# Side-chain swaps in a nanobody against a Lysobacter thioesterase

The target was a thioesterase from Lysobacter: MQDVRAMLADHLDTIPMVRAMQVGLGDIEPARLVLHAPLAANLNDKGCAFGGSLVSLMTLAGWAWVTTRLHAAGFEGCEVFVADSQVQYLAPLWDDLIAEAVAAEGEDADAFLGTFAQRGKARITVEARVPLPEGGLATTMRARYVAFAKR

The starting nanobody, numbered sequentially along the chain, was: EVQLLESGGGEVQPGGSLRLSCAASGFPFWYAAMSWYRQAPGKQREWVSTISFIGNTKYAESVKGRFTISRDNAKNTLYLQMSSLRAEDTAVYYCAKNRRRSLEGAESEEDVDYWGQGTLVTVKP

Predicted starting complex, target first:
Amino acid sequence: MQDVRAMLADHLDTIPMVRAMQVGLGDIEPARLVLHAPLAANLNDKGCAFGGSLVSLMTLAGWAWVTTRLHAAGFEGCEVFVADSQVQYLAPLWDDLIAEAVAAEGEDADAFLGTFAQRGKARITVEARVPLPEGGLATTMRARYVAFAKR
Amino acid sequence: EVQLLESGGGEVQPGGSLRLSCAASGFPFWYAAMSWYRQAPGKQREWVSTISFIGNTKYAESVKGRFTISRDNAKNTLYLQMSSLRAEDTAVYYCAKNRRRSLEGAESEEDVDYWGQGTLVTVKP
Repeated sequence: MQDVRAMLADHLDTIPMVRAMQVGLGDIEPARLVLHAPLAANLNDKGCAFGGSLVSLMTLAGWAWVTTRLHAAGFEGCEVFVADSQVQYLAPLWDDLIAEAVAAEGEDADAFLGTFAQRGKARITVEARVPLPEGGLATTMRARYVAFAKR
Repeated sequence: EVQLLESGGGEVQPGGSLRLSCAASGFPFWYAAMSWYRQAPGKQREWVSTISFIGNTKYAESVKGRFTISRDNAKNTLYLQMSSLRAEDTAVYYCAKNRRRSLEGAESEEDVDYWGQGTLVTVKP
């Protein structure tokens, strides 16, 4: 876990827009990965969370979750890309951003890893969410990721 | 149901130390900012300290350097370590769950969702 956290932090630090958003690592668990970012660095012109930041944070959380599954299974140098995503903006967020990513309902992370081991390529759908402080959700995302073994 | 249960209050001599605890339940503890407030007899309740969901802290000027707020997310517990206590620190101390998760709403009771029942701290003359 500490090696995984350092690996993710190094990766995120290479992305200028991620530094501008001030993305931080929250919980890193086999079933769930959390990222956070301060509202102050991610404001829209109304003073609530910028929609671009919300979708970016959720996309990064999904990417990080897939990457940690591959890393924990012993795969190094993998490339992970988002292939498509659908985002719903449900309510304005007037607080710091938290994005939580999990495998989508019906997905099997072990099956994903098995396919990757066999074929060097695999796909998995992730669901991500940004909770409101009072309960409920500010934004949701469903996104498909593709992982490739690097030569 | 949200519950906040303070403990650790009592009598102490001037210059002494106490550690207050607040056991929290009924909400995702790690997502919330948490605060301590206090109310001396005959006075308005005043903000003491806030800790954000990721551990950033703010303190009222009157307690800065003497009090330390902390949290243990594994035990769903908020703490206030008080040292160098003075007579003017005598008050009922309240645990509070903030509505916001950041420090943005610190110092304002308008941003408090839920209050504990309080624990009395008495610093003897």

All structures and binding outcomes here were computed rather than measured, so however plausible, they remain predictions.

## 1. S102T

S102, in the binder's CDR3, hydrogen-bonded to target D95 through both backbone and side chain. With S102T in place, the target was predicted to be engaged less well than by the starting design. No reliable pose emerged, so a poor fit for threonine's extra methyl was only a guess.

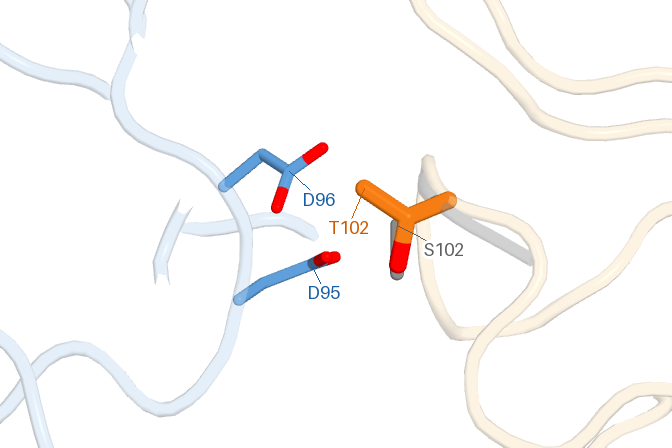
S102T laid onto the earlier pose near target D95 and D96, with the old side chain gray, the new one orange and target residues blue. The close-ups each come from a single predicted structure, whose polar contacts are dashed; the text goes by what most predictions agree on, which may be fewer bonds.

## 2. W30S

W30, in CDR1, only grazed target D27. W30S gave a far better predicted binder and became the current lead. Serine also just brushed D27, but binder Y31 gained a hydrogen bond to target R32 and packing against E100, while binder R101 lost its salt bridge to target D95. Removing the bulky indole probably let the neighbouring tyrosine settle in.

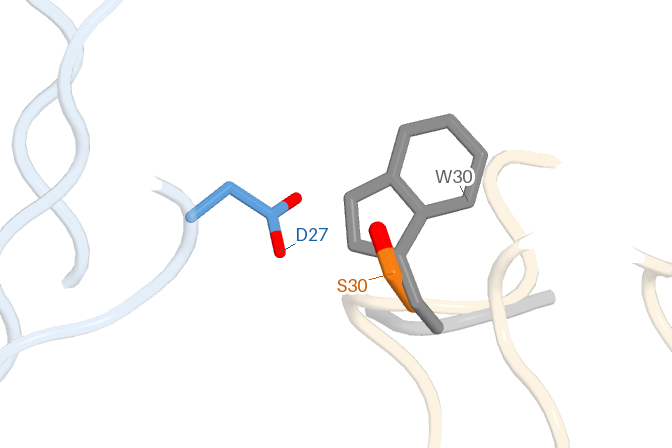
W30S beside target D27.

## 3. Y31R

Binder Y31 now hydrogen-bonded to target R32 and E100 and lay against I98, E100 and P131. Compared with the current lead, the Y31R variant showed a large loss of predicted affinity. It could not be placed with confidence. Arginine presumably made a poor substitute for the ring and brought positive charge near target R32.

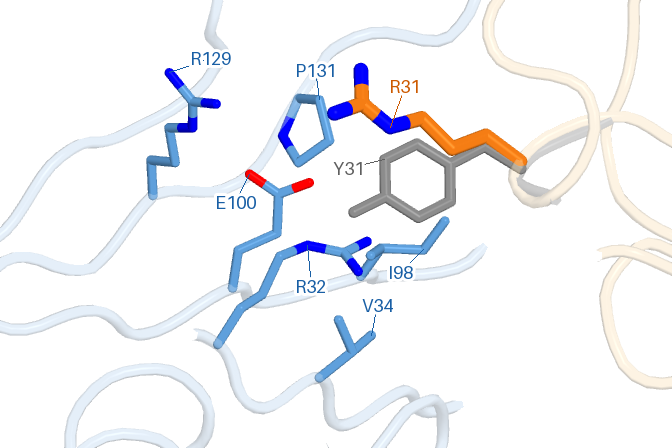
Y31R laid onto the earlier pose among target R32, I98, E100 and P131.

## 4. D111G

D111, in CDR3, made no lasting contact with the target. Modelled in the complex, the D111G variant appeared to bind more strongly, and it became the current lead. Glycine made no lasting contact either, so the contacts did not explain the gain.

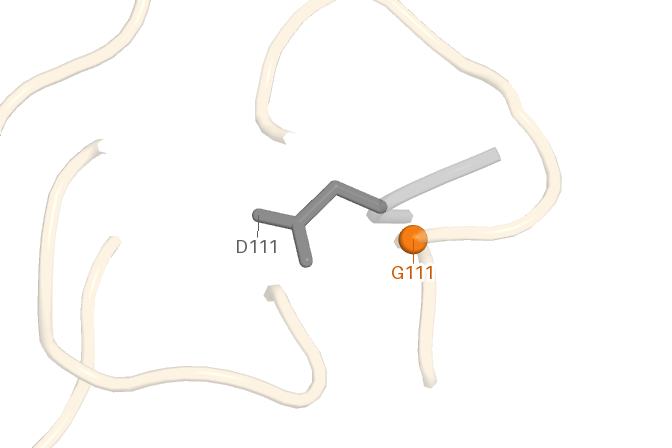
D111G, with no target residue near enough to draw.

## 5. I54G/R101G

I54, in CDR2, rested on target H36. R101, in CDR3, lay against target D95, D96, I98 and P133, hydrogen-bonding to the backbones of D96 and P131 and, through its own backbone, to D95. Against the current lead, I54G/R101G ranked lower for predicted binding. The nanobody adopted a different pose, with G54 just brushing target D95 and P133, and G101 grazing I98. Neither swap could be blamed alone.

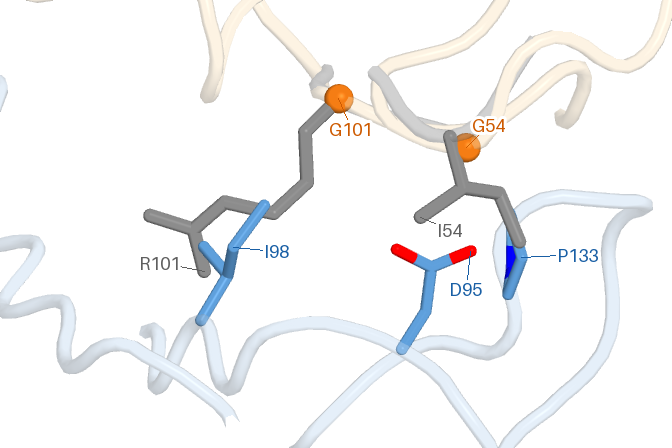
I54G/R101G near target D95, I98 and P133, with the old binder laid onto the new pose.

## 6. Y31L

This swap replaced the CDR1 tyrosine that bridged target R32 and E100. With Y31L in place, the modelled binder engaged the target far less well than the current lead. Leucine kept only the packing on target I98, suggesting that the site favored an aromatic ring and a hydrogen-bonding tip over hydrophobic bulk alone.

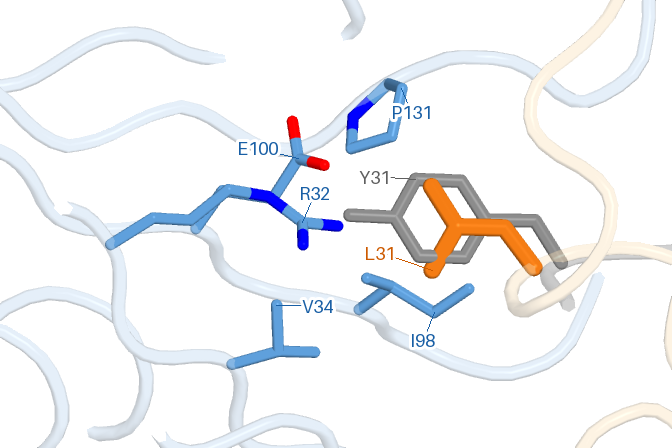
Y31L among target R32, V34, I98, E100 and P131.

## 7. S102R

In the current lead, S102 held target D95 through a backbone hydrogen bond. S102R made a worse predicted binder. Arginine packed against target D96 and formed a salt bridge with it, but the bond to D95 was gone. Taken with threonine's result, this suggested that a small, unbranched residue best positioned this stretch of backbone.

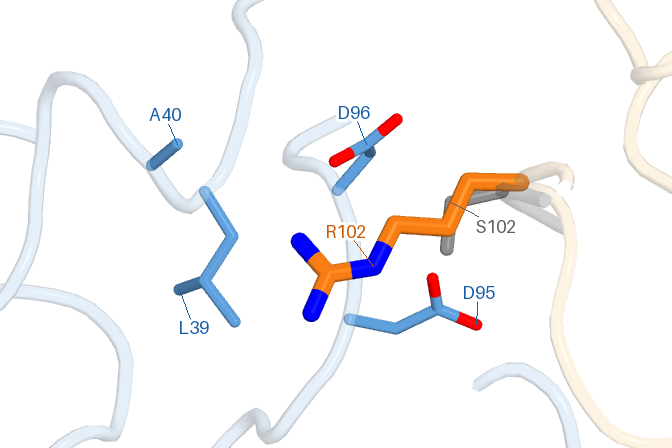
S102R near target L39, A40, D95 and D96.

## 8. P28T/D113A

Neither P28 in CDR1 nor D113 in CDR3 touched the target consistently. Relative to the current lead, the binder carrying P28T/D113A gained predicted affinity, and both swaps were kept. T28 only brushed target R32, as A113 did E134. Elsewhere, binder S30 gained a hydrogen bond to target D27, while binder Y31 and R99 gained packing on target V34 and E134, respectively. Removing proline may have relaxed CDR1, and removing aspartate may have eased repulsion near E134, but neither swap was tested alone.

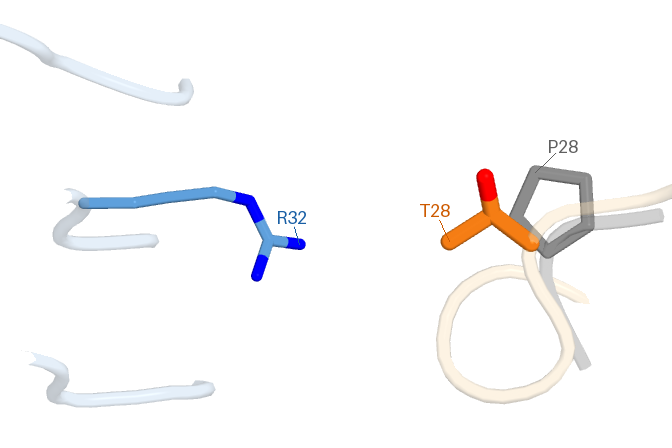
P28T beside target R32.

## 9. I54P

Binder I54 leaned on target H36. The I54P variant, modelled with the target, looked much weaker than the current lead. Proline scarcely reached H36, and binder R99 lost its packing on target E134. The ring probably offered too little surface and may also have constrained CDR2.

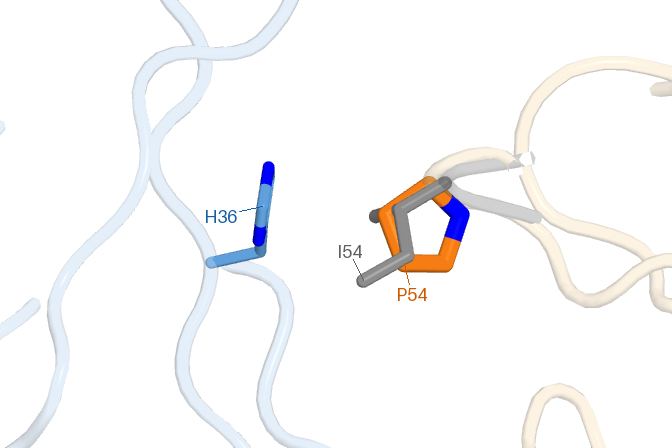
I54P beside target H36.

## 10. R101K

Binder R101 spanned two target segments, bonding to the backbones of D96 and P131. Set against the current lead, R101K ranked far lower for computed binding. There was no trustworthy pose to inspect. Since lysine kept the charge, the likely loss was arginine's flat guanidinium, which can donate hydrogen bonds in several directions.

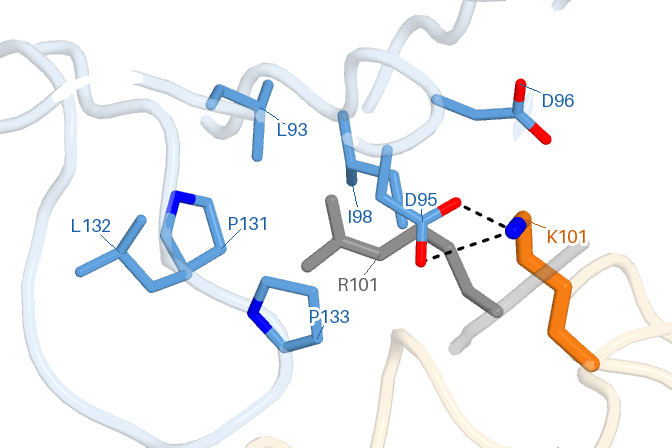
R101K among target D95, D96, I98, P131 and P133.

## 11. R101N/A113H

These swaps replaced the same bridging arginine and the binder alanine that grazed target E134. With R101N/A113H in place, predicted engagement was far poorer than with the current lead. H113 packed against E134, and N101 kept contacts with target D95, D96 and I98 but lost P131 and P133. Asparagine was probably too short to span the site, though histidine's share in the result was unknown.

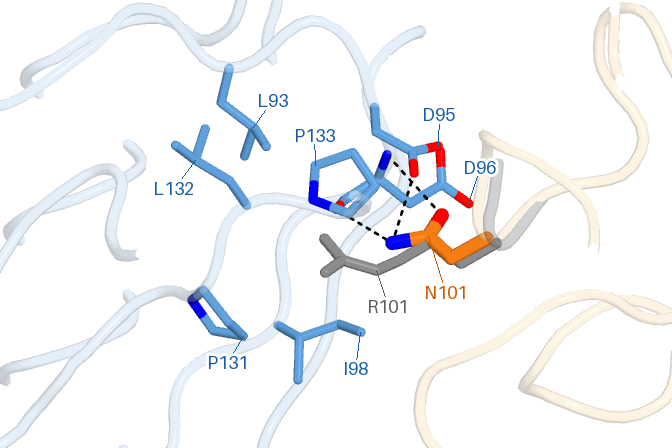
R101N among target D95, D96, I98, P131 and P133.

## 12. F53R

F53, in CDR2, nestled against target H36, D96 and I98. F53R gave a far worse predicted binder than the current lead. Arginine retained only H36, and binder R101 lost its packing on target D96. Despite that nearby acid, the patch seemed to prefer a ring to a positive charge.

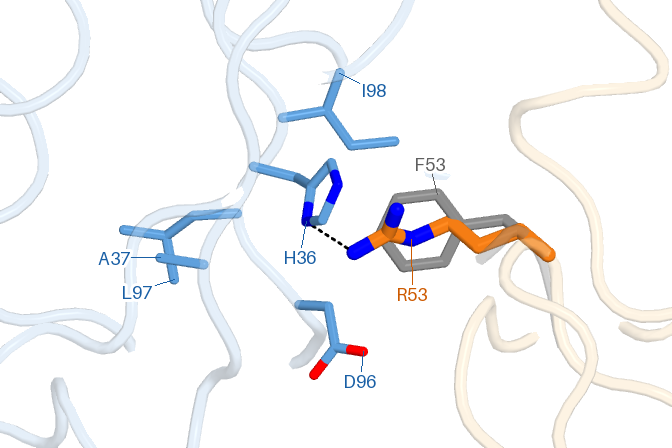
F53R near target H36, D96 and I98.

## 13. R101F

Binder R101 combined broad packing with hydrogen bonds to the target backbone. Compared with the current lead, the R101F variant showed a steep drop in predicted affinity. Phenylalanine kept the main-chain bond to target D95 and packed against D95, I98, P131, L132 and P133. However, the bonds to the D96 and P131 backbones vanished, as did binder R99's packing and salt bridge with target E134. Packing apparently could not replace those polar links.

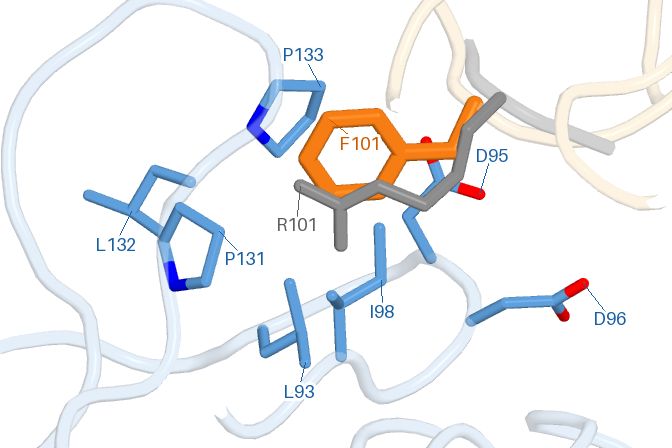
R101F among target D95, I98, P131, L132 and P133.

## 14. R99W/R101V

In CDR3, R99 lay against target E134 in a salt bridge, while R101 linked target D96 and P131. Modelled in the complex, R99W/R101V seemed far weaker than the current lead. No dependable pose was found. Losing R101 could plausibly account for this, so little could be concluded about tryptophan at 99.

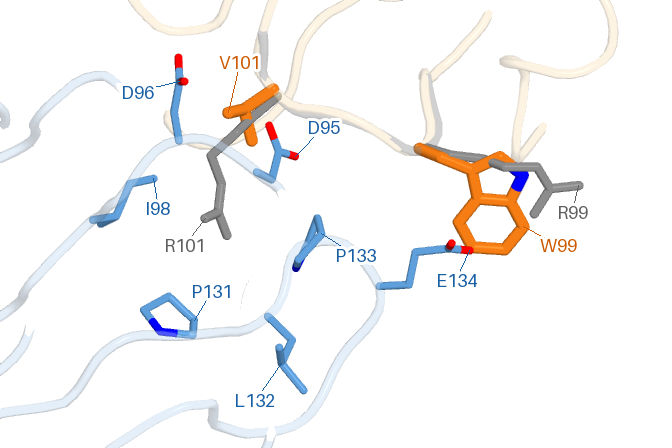
R99W/R101V laid onto the earlier pose near target D95, D96, P131 and E134.

## 15. T28D

Binder T28 only skimmed target R32. Benchmarked against the current lead, T28D ranked lower for predicted binding. Aspartate formed a salt bridge with R32 but sat close to the like charge of target E100. Binder Y31 gave up its hydrogen bonds to R32 and E100 for contacts with target D27, and binder S30 lost its bond to D27. Repulsion and rearrangement probably outweighed the new ion pair.

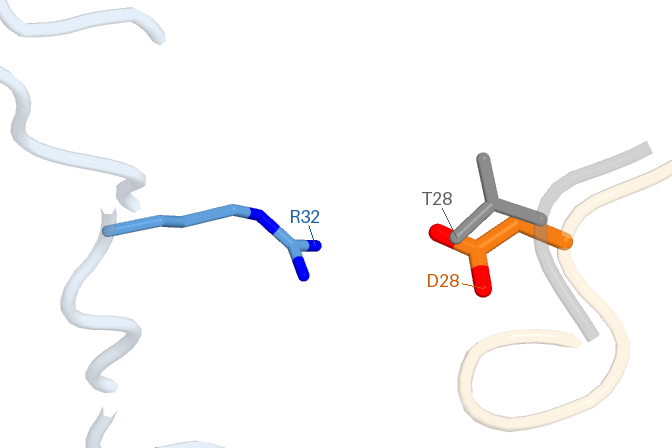
T28D beside target R32.

## 16. F53N

The ring of binder F53 covered target H36, D96 and I98. With F53N in place, the target was expected to be held less well than by the current lead. Asparagine lost H36 and hardly reached D96 or I98, again suggesting that broad aromatic packing mattered here.

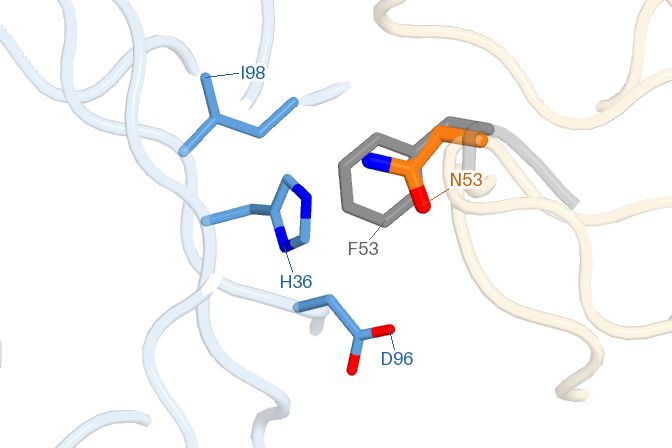
F53N near target H36, D96 and I98.

## 17. A113R

Binder A113 made only glancing contact with target E134. A113R left predicted binding about the same, and the current lead stayed. Arginine formed a salt bridge with E134, but perhaps added little because binder R99 already paired with that acid.

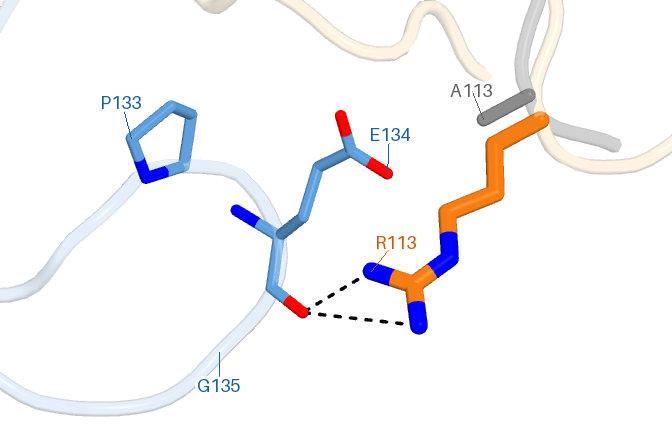
A113R near target P133, E134 and G135.

## The resulting design and what the predictions favored

The best design carried P28T/W30S/D111G/D113A and ranked far above the start for predicted binding, with a confidently modelled interface: EVQLLESGGGEVQPGGSLRLSCAASGFTFSYAAMSWYRQAPGKQREWVSTISFIGNTKYAESVKGRFTISRDNAKNTLYLQMSSLRAEDTAVYYCAKNRRRSLEGAESEEGVAYWGQGTLVTVKP

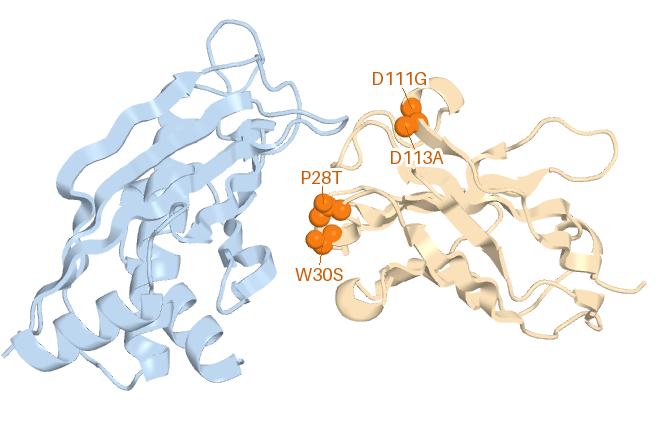
The whole final complex, with the target pale blue, the binder pale orange and side chains that differ from the start as orange spheres.

The predictions favored an interface built around binder Y31, F53 and R101. Tyrosine at 31 bonded to target R32 and E100 while covering V34, I98 and P131. Phenylalanine at 53 covered target H36, D96 and I98, with isoleucine at 54 also resting on H36. Arginine at 101 bridged the target backbone at D96 and P131, and every variant lacking it fared worse. In support, binder R99 paired with target E134, and binder R100 bonded to the backbone of target W94 and lay against D95, though neither was tested alone.

Around that core, the models favored small, uncharged binder residues: serine at 30 and 102, glycine at 111 and, as a pair, threonine at 28 and alanine at 113, where arginine was also tolerated. They disfavored tryptophan at 30, proline at 54, aspartate at 28 and the loss of either core aromatic ring. New salt bridges from 28, 102 or 113 brought no predicted gain, and those that displaced existing hydrogen bonds came with a loss.